Mutating a minibinder against the UPF0145 protein Nmul_A0734

Target, Nmul_A0734 from Nitrosospira multiformis: MQLTTTPGIDGKRITRYCGVVAGEAVLGANIFKDLFAGIRDLVGGRSGTYEKELQRARDIALEELQQRAHDLGANAVVGIDIDYEVLGKENGMLMVSASGTAVIVE

Starting binder, 72 residues: QERQERLRREFYRMLRRIMKEMFRRVRRKLRKIADRSGDISDEEFEYLFQRARKVMRRIERKMRRIMRRLLQ

This is the structural model for those sequences.
Amino acid sequence: MQLTTTPGIDGKRITRYCGVVAGEAVLGANIFKDLFAGIRDLVGGRSGTYEKELQRARDIALEELQQRAHDLGANAVVGIDIDYEVLGKENGMLMVSASGTAVIVE
Amino acid sequence: QERQERLRREFYRMLRRIMKEMFRRVRRKLRKIADRSGDISDEEFEYLFQRARKVMRRIERKMRRIMRRLLQ
Repeated sequence: MQLTTTPGIDGKRITRYCGVVAGEAVLGANIFKDLFAGIRDLVGGRSGTYEKELQRARDIALEELQQRAHDLGANAVVGIDIDYEVLGKENGMLMVSASGTAVIVE
Repeated sequence: QERQERLRREFYRMLRRIMKEMFRRVRRKLRKIADRSGDISDEEFEYLFQRARKVMRRIERKMRRIMRRLLQ
């Protein structure tokens, strides 16, 4: 399954539009303290721990998106956009979402 | 013109189904985390879900924009 944020894949043609797909992951408050610290300090960040949790959440969202694209018979997802949203305040959560267009390319 | 209107209606139906399913999934995922926490009231949960709805509405707007391009 090819994934891209661009509208197409270089050297290939979109031959079929299969639909729109999305995936998401939610992280709980356990990482919340480190995440808030990282948001205020956008440069450098903290240790690799919260970065690994964010990366894992992104991977989960993309995997869900891929599975839904596969279920539609697609071989690629184009126009992928990844959103990060802090939900709530001190006892909040982080939602990572991925969305895109499932297609067949040749 | 009539073919293009049929395609638009089909897209809106599909988008509505996708968004309904996404709302249900996200609510379930948030509820699971809230239940494990034990410290999140029903009011706090609804606030968190309304924040998540904002994200999902943003995704819906993107999907509508994509449809506009594909049906031109």

The binder lays two helices across a site made mostly of strands. There the target offers nonpolar side chains (Val20, Val26, Leu87, Met93, Met95) and acidic ones (Glu24, Asp81, Asp83, Glu85). All structures and binding outcomes here are computed, not measured.

Each mutant is made from and compared with the template, the best design so far. Residues below belong to the binder unless marked as the target's.

How does V26I/R58K rate as a change to binding?

Result: Harmful, the prediction says. Val26 rests against target Glu24 and Met95, and Arg58 forms salt bridges with target Asp83 and Glu85. The mutant cannot be placed reliably, so contacts do not explain the cost of these conservative mutations.

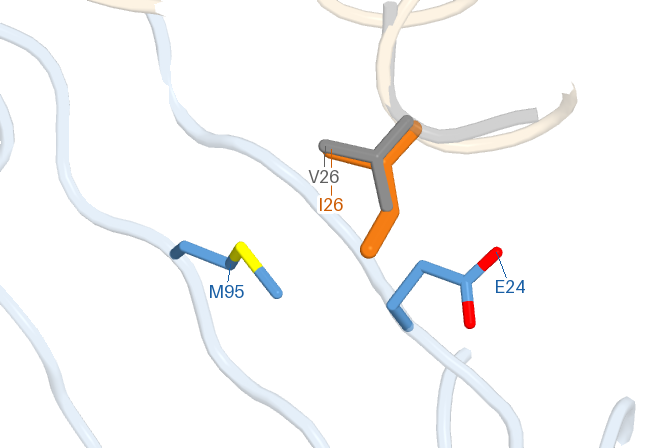
V26I beside target Glu24 and Met95, with the old side chain gray, the new one orange and target residues blue. Each close-up shows one of several predicted models, with close polar atoms joined by dashes; the text follows the consensus of the predictions, so the two can differ.

Does R25V/M63Y leave binding better or worse than the template's?

Result: Far worse, as modelled. Valine cannot keep Arg25's salt bridge to target Glu24, and tyrosine may be too bulky where Met63 meets target Val20. No dependable pose emerges to check either idea.

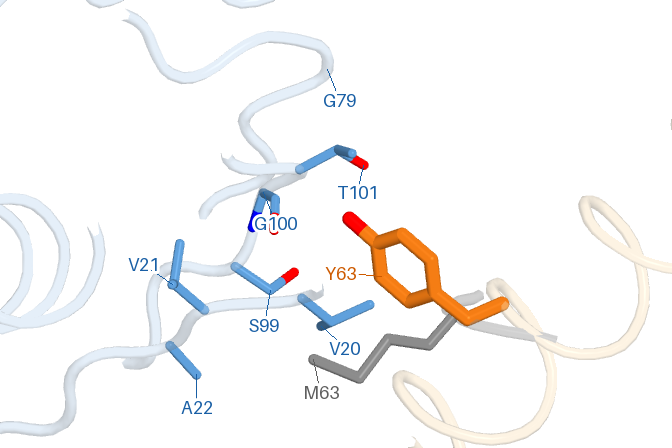
M63Y among target Val20, Gly79, Ser99 and Thr101.

Can L7I/M63Q/I66F/L70I out-bind the template?

Result: Yes, it is predicted to, and it becomes the template. Gln63 keeps methionine's contact with target Val20, reaches target Gly100 and hydrogen-bonds to target Thr101. Ile66 only grazes that threonine, whereas Phe66 covers target Pro7, Val78, Gly79 and Thr101. Position 7 still lacks a steady contact, position 70 still meets target Tyr17, and Lys62 loses its hydrogen bond to target Ser99. The new polar bond and wider packing plausibly help, though no mutation is isolated.

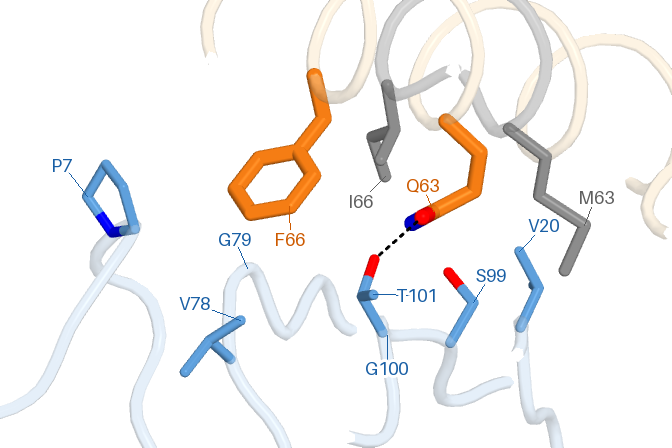
M63Q/I66F with target Pro7, Val20, Val78 and Thr101.

A colleague thinks K29E/V55L binds more poorly than the template. Is that so?

Result: Yes, predicted binding is weaker, with no reliable pose. Lys29 pairs with target Glu24 and Glu64, which would probably repel a glutamate. Enlarging Val55 beside target Glu85 may also contribute.

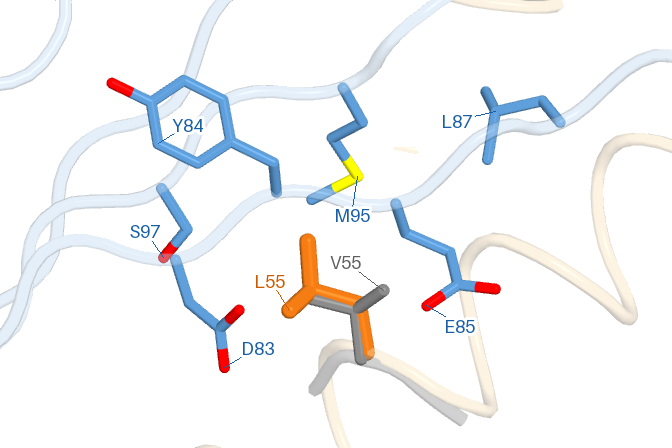
V55L near target Glu85, Leu87 and Met95.

Is there any binding benefit from L15Y/R25I/Y47E?

Result: None; it is a large predicted liability. In the template, Leu15 touches target Val20, Arg25 pairs with target Glu24, and Tyr47 skims target Leu87 and Gly88. The new contacts are uncertain, but isoleucine cannot supply arginine's charge.

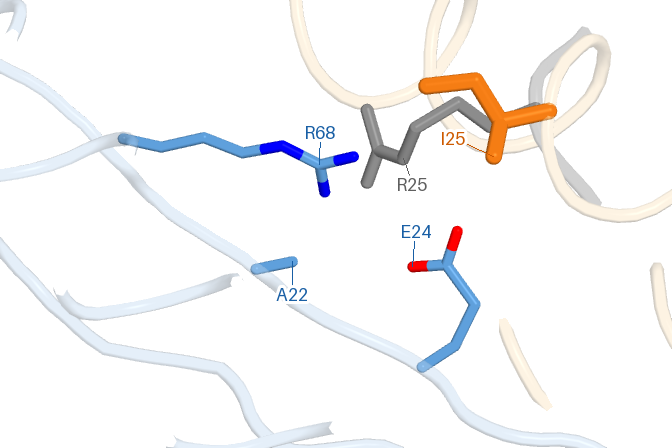
R25I beside target Ala22, Glu24 and Arg68.

What does R25D/L48I/R51Y/R58K do to binding?

Result: It severely impairs modelled binding, leaving no trustworthy pose. Asp25 would face an acid, target Glu24, and Tyr51 gives up the salt bridge to target Glu85. Poorer charge matching is a likely cause, though the other two mutations may share the blame.

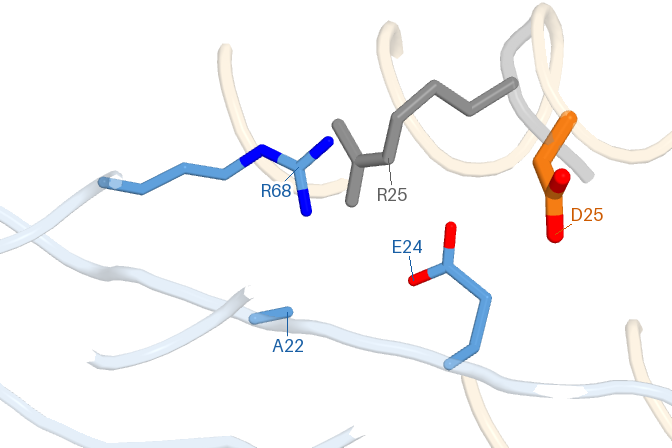
R25D laid onto the template's pose, near target Ala22, Glu24 and Arg68.

How would you rate Y47W/R51M/F66T/R69I?

Result: Harmful, by prediction. Met51 lies against target Leu87 and Gly88 but loses the salt bridge to target Glu85. Thr66 abandons the patch around target Pro7, and neither Trp47 nor Ile69 holds a steady contact. A new contact between Ala52 and target Met95 apparently cannot compensate.

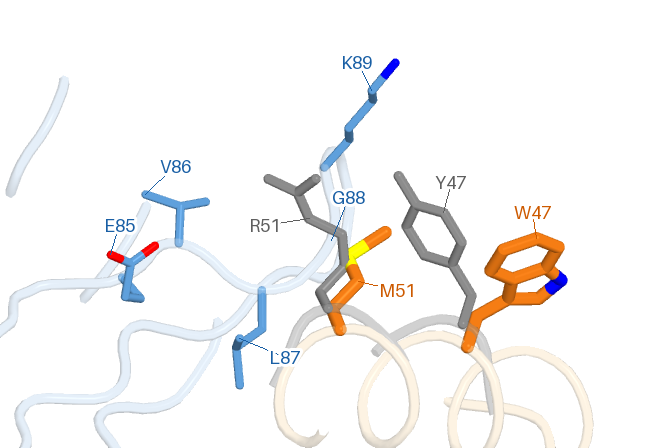
Y47W/R51M near target Glu85, Leu87 and Gly88.

Is binding better or worse with R25Y/V26R?

Result: Much worse in the prediction, and the pose is unresolved. Tyr25 removes a charged partner of target Glu24. Arg26 seems no substitute, perhaps because it is long and charged where valine nestles against target Met95.

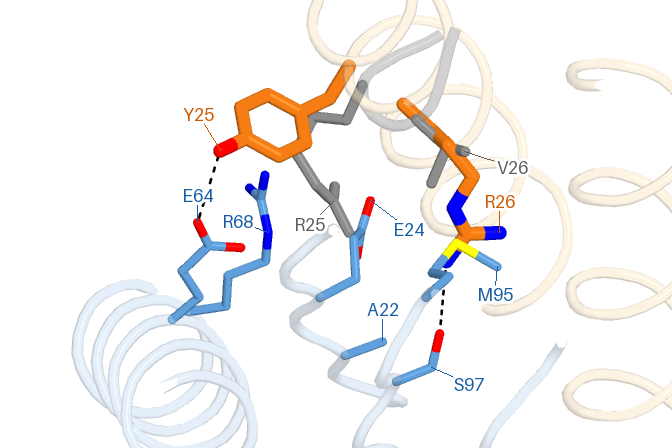
R25Y/V26R with target Glu24, Arg68 and Met95.

Can F11Y/M22Q/V26S/L48W out-bind the template?

Result: No, it is predicted to fall short. Ser26 hydrogen-bonds to target Glu24 but gives up packing against target Met95, and Tyr11 loosens the contact with target Val20. Gln22 and Trp48 keep their predecessors' partners. Despite some new packing elsewhere, Arg25 loses its salt bridge and Leu30 leaves target Val26, which may outweigh the gains.

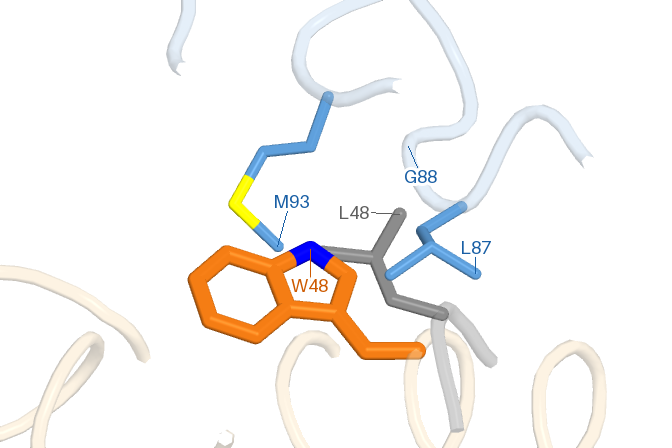
L48W against target Leu87, Gly88 and Met93.

Is a colleague justified in expecting weaker binding from R36E/F66V?

Result: No, computed binding is comparable, and the template stays. Position 36 has no steady contact either way. Of phenylalanine's partners, Val66 keeps only target Gly79, while Gln63 gains a bond to the backbone of target Thr101 and Ile70 reaches target Ile14. The ring therefore looks dispensable here.

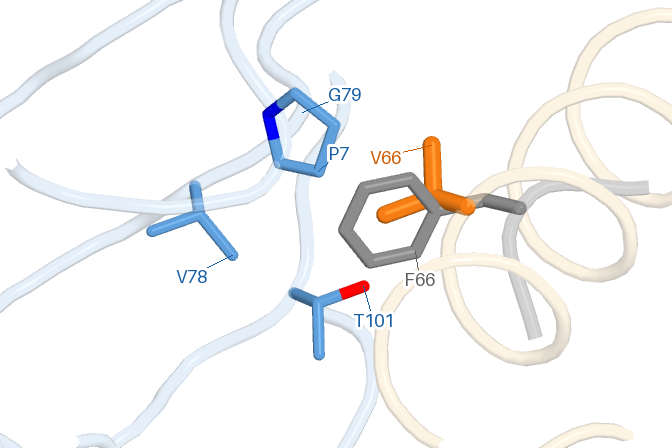
F66V beside target Pro7, Val78, Gly79 and Thr101.

Does R25L/V26L bring any binding benefit?

Result: None; the expected loss is large, and no clear pose forms. Leu25 cannot pair with target Glu24, and Leu26 may fit poorly beside target Met95. Every mutant lacking Arg25 so far fares very badly, though each carries other mutations.

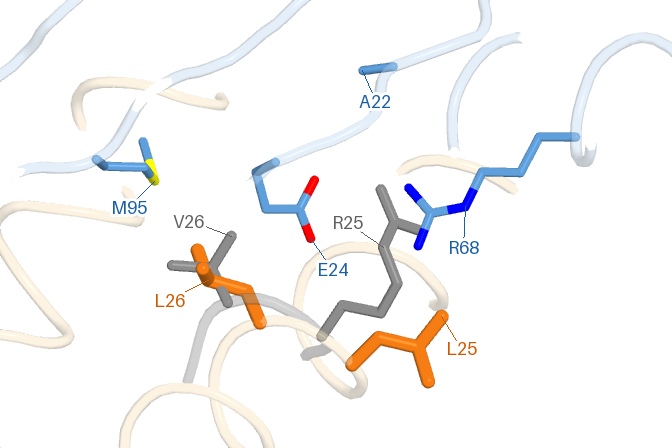
R25L/V26L near target Glu24, Arg68 and Met95.

How does I40N/F66L affect binding?

Result: It greatly impairs predicted binding. Ile40, in the loop, only brushes target Met93, and Phe66 covers the patch around target Pro7. Since valine is tolerated at 66, the loop mutation or leucine's shape may matter, but there is no reliable pose to explain the loss.

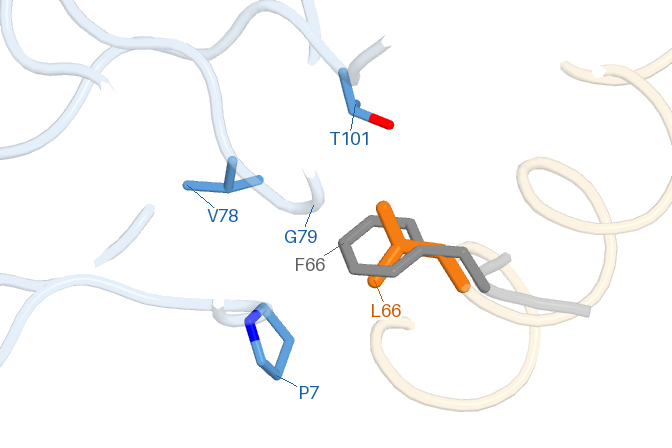
F66L with target Pro7, Val78, Gly79 and Thr101.

How does F11H/K29Y rate?

Result: Harmful, as computed, with the binder's placement uncertain. Tyr29 cannot reproduce lysine's salt bridges to target Glu24 and Glu64, and His11 is more polar than the phenylalanine lying against target Val20. Either could be responsible.

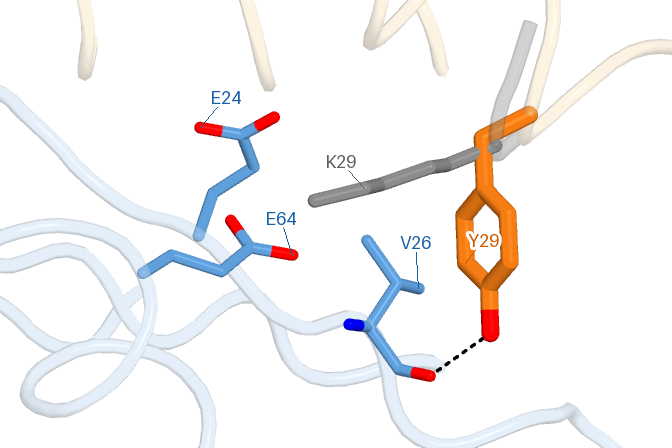
K29Y beside target Glu24, Val26 and Glu64.

Does Y47M/A52M leave binding better or worse?

Result: Worse, the model suggests. Met47 loses tyrosine's light touch on target Leu87 and Gly88, and Met52 hardly meets the leucine that alanine sits against. A longer side chain need not pack more closely.

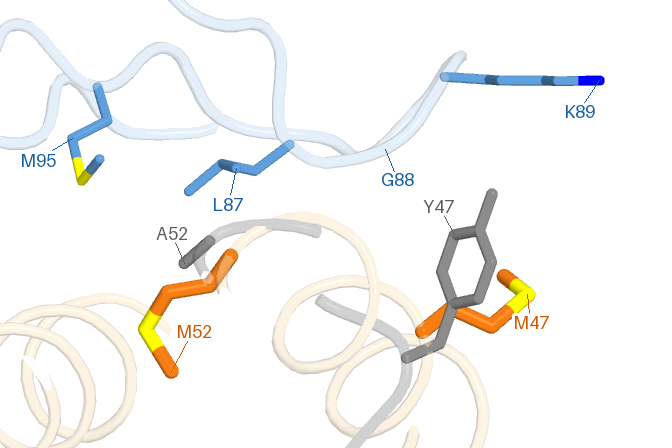
Y47M/A52M near target Leu87, Gly88 and Met95.

Can L48V/R51V/Q63T out-bind the template?

Result: No, it falls far short in the prediction and finds no convincing pose. All three side chains shorten, probably costing Leu48's packing against target Leu87 and Met93, Arg51's bridge to target Glu85 and Gln63's reach to target Thr101.

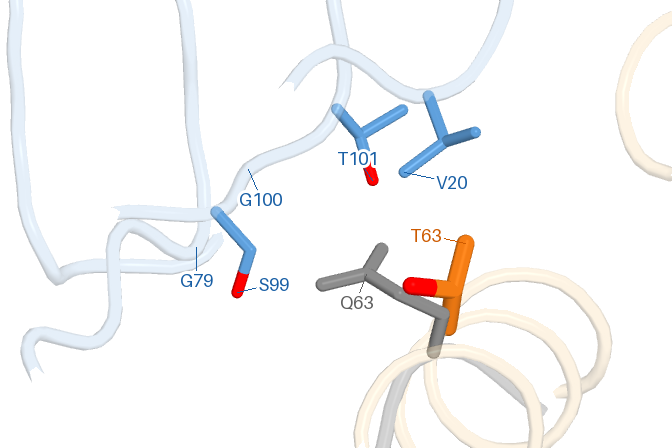
Q63T among target Val20, Ser99, Gly100 and Thr101.

A colleague thinks I18V/M22H/V26I binds more poorly than the template. Do you agree?

Result: No, it is predicted to bind far more strongly and becomes the template. Met22 touches only target Ala22, whereas His22 keeps that contact and hydrogen-bonds to target Glu24 and Ser97. Val18 meets target Val21 as well as Val20, and Ile26 retains target Glu24 and Met95. Nearby, Lys29 gains target Val26 and Leu30 gains target Met93, while a few other contacts shift or lapse. Histidine's ring can donate and accept hydrogen bonds, which plausibly suits this partly polar spot, but the credit belongs to the set. V26I also appears in a losing pair, so a shared outcome says little about one mutation.

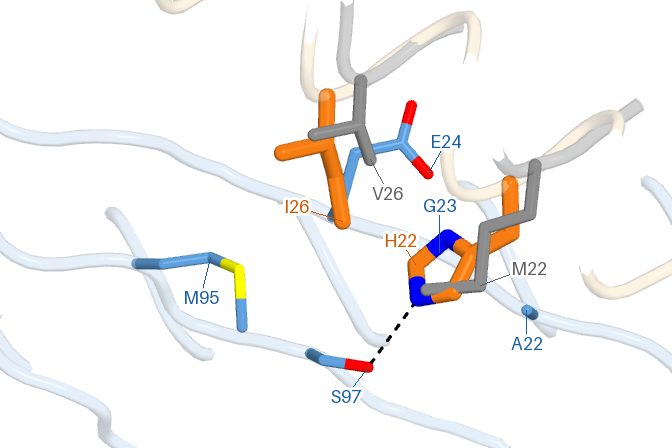
M22H/V26I with target Ala22, Glu24, Met95 and Ser97.

Is there any binding benefit from L15N/Y47E?

Result: None; it carries a heavy predicted cost. Asn15 keeps leucine's contact with target Val20 and bonds to its backbone, yet Val18 leaves that valine, Met14 leaves target Gly19 and His22 loses its bond to target Ser97. Glu47 also drops tyrosine's contact with target Gly88. One added hydrogen bond seems poor payment for these losses.

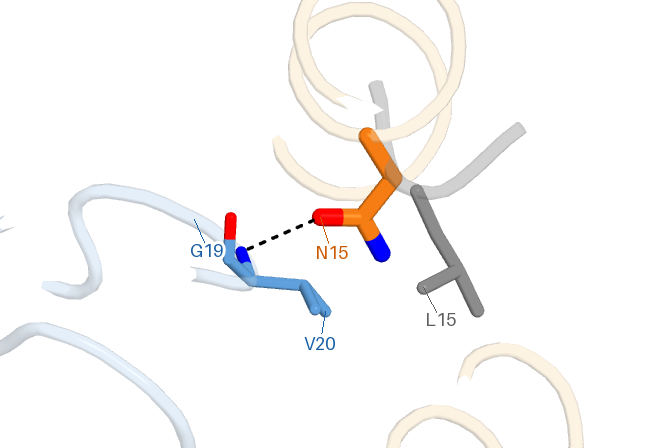
L15N beside target Gly19 and Val20.

What does F11L/L48K do to binding?

Result: It enhances modelled binding, and both mutations join the template. Lys48 preserves leucine's packing against target Leu87 and Met93 and adds hydrogen bonds to the backbone of target Glu90 and Asn91. Its hydrocarbon stem and amino tip may suit this border between nonpolar surface and loop. Leu11 may help too, keeping target Tyr17 and adding target Gly19. Ile7 now reaches the same tyrosine, and Ile70 meets target Pro7.

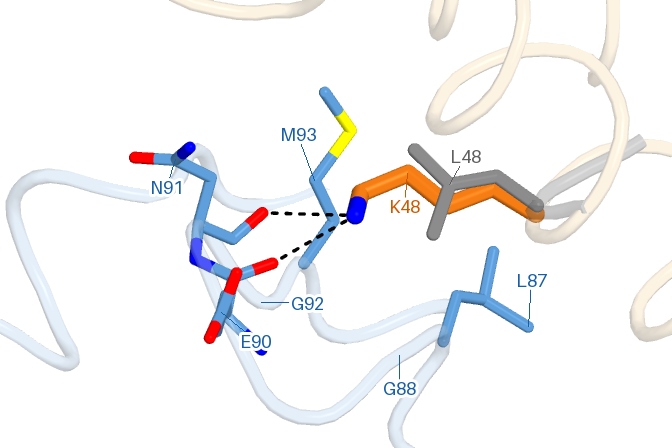
L48K with target Leu87, Glu90, Asn91 and Met93.

How would you rate Q63F/F66W?

Result: Very harmful, by prediction. In this template, Gln63 hydrogen-bonds to target Ser99 and the backbone of target Gly79. Phe63 offers only packing, against target Val20, Ser99 and Gly100, while Trp66 loses target Val78. Leu11 also leaves target Tyr17 and Arg58 loses its bridge to target Asp83, suggesting that the added bulk shifts the binder.

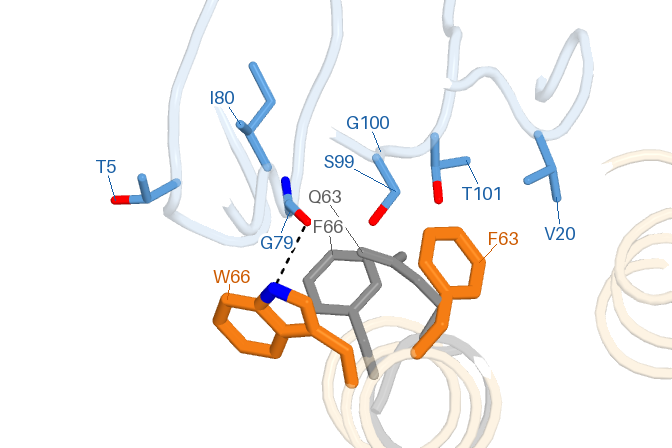
Q63F/F66W near target Val20, Gly79, Ser99 and Gly100.

The best design combines L7I/M63Q/I66F/L70I, I18V/M22H/V26I and F11L/L48K, and is predicted to bind far better than the start: QERQERIRRELYRMLRRVMKEHFRRIRRKLRKIADRSGDISDEEFEYKFQRARKVMRRIERKQRRFMRRILQ

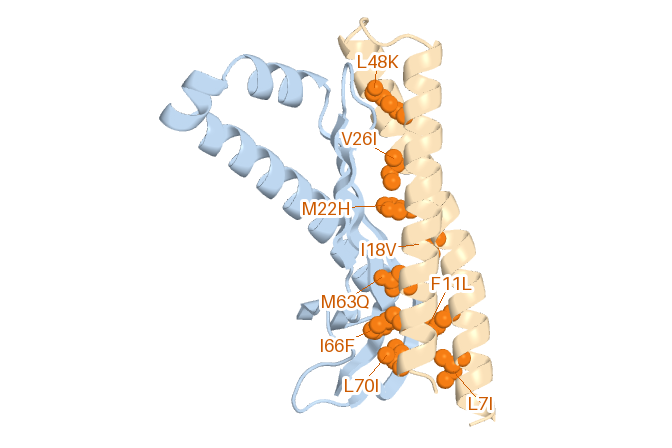
The final complex, with the target pale blue, the binder pale orange and side chains that differ from the start as orange spheres.

The predictions favor a binder that meets this target's acids with positive charge: Arg25 and Lys29 at target Glu24, Arg51 at target Glu85, and Arg58 at target Asp83 and Glu85. They favor nonpolar side chains at 11, 15 and 18 along the target strand from Tyr17 to Val21, and at 26, 30 and 33 around target Val26, Met93 and Met95. Position 66 takes phenylalanine or, in one tied mutant, valine. Each improved design introduces a side chain that both packs and hydrogen-bonds: Gln63 near target Ser99, His22 at target Glu24 and Ser97, and Lys48 at the target's Glu90–Asn91 loop.

The predictions disfavor removing the positive charges at 25, 29 and 51, putting an aromatic ring or threonine at 63, and trading nonpolar packing at 15 or 26 for small polar side chains. Because every mutant carries several mutations, each of these preferences remains an inference.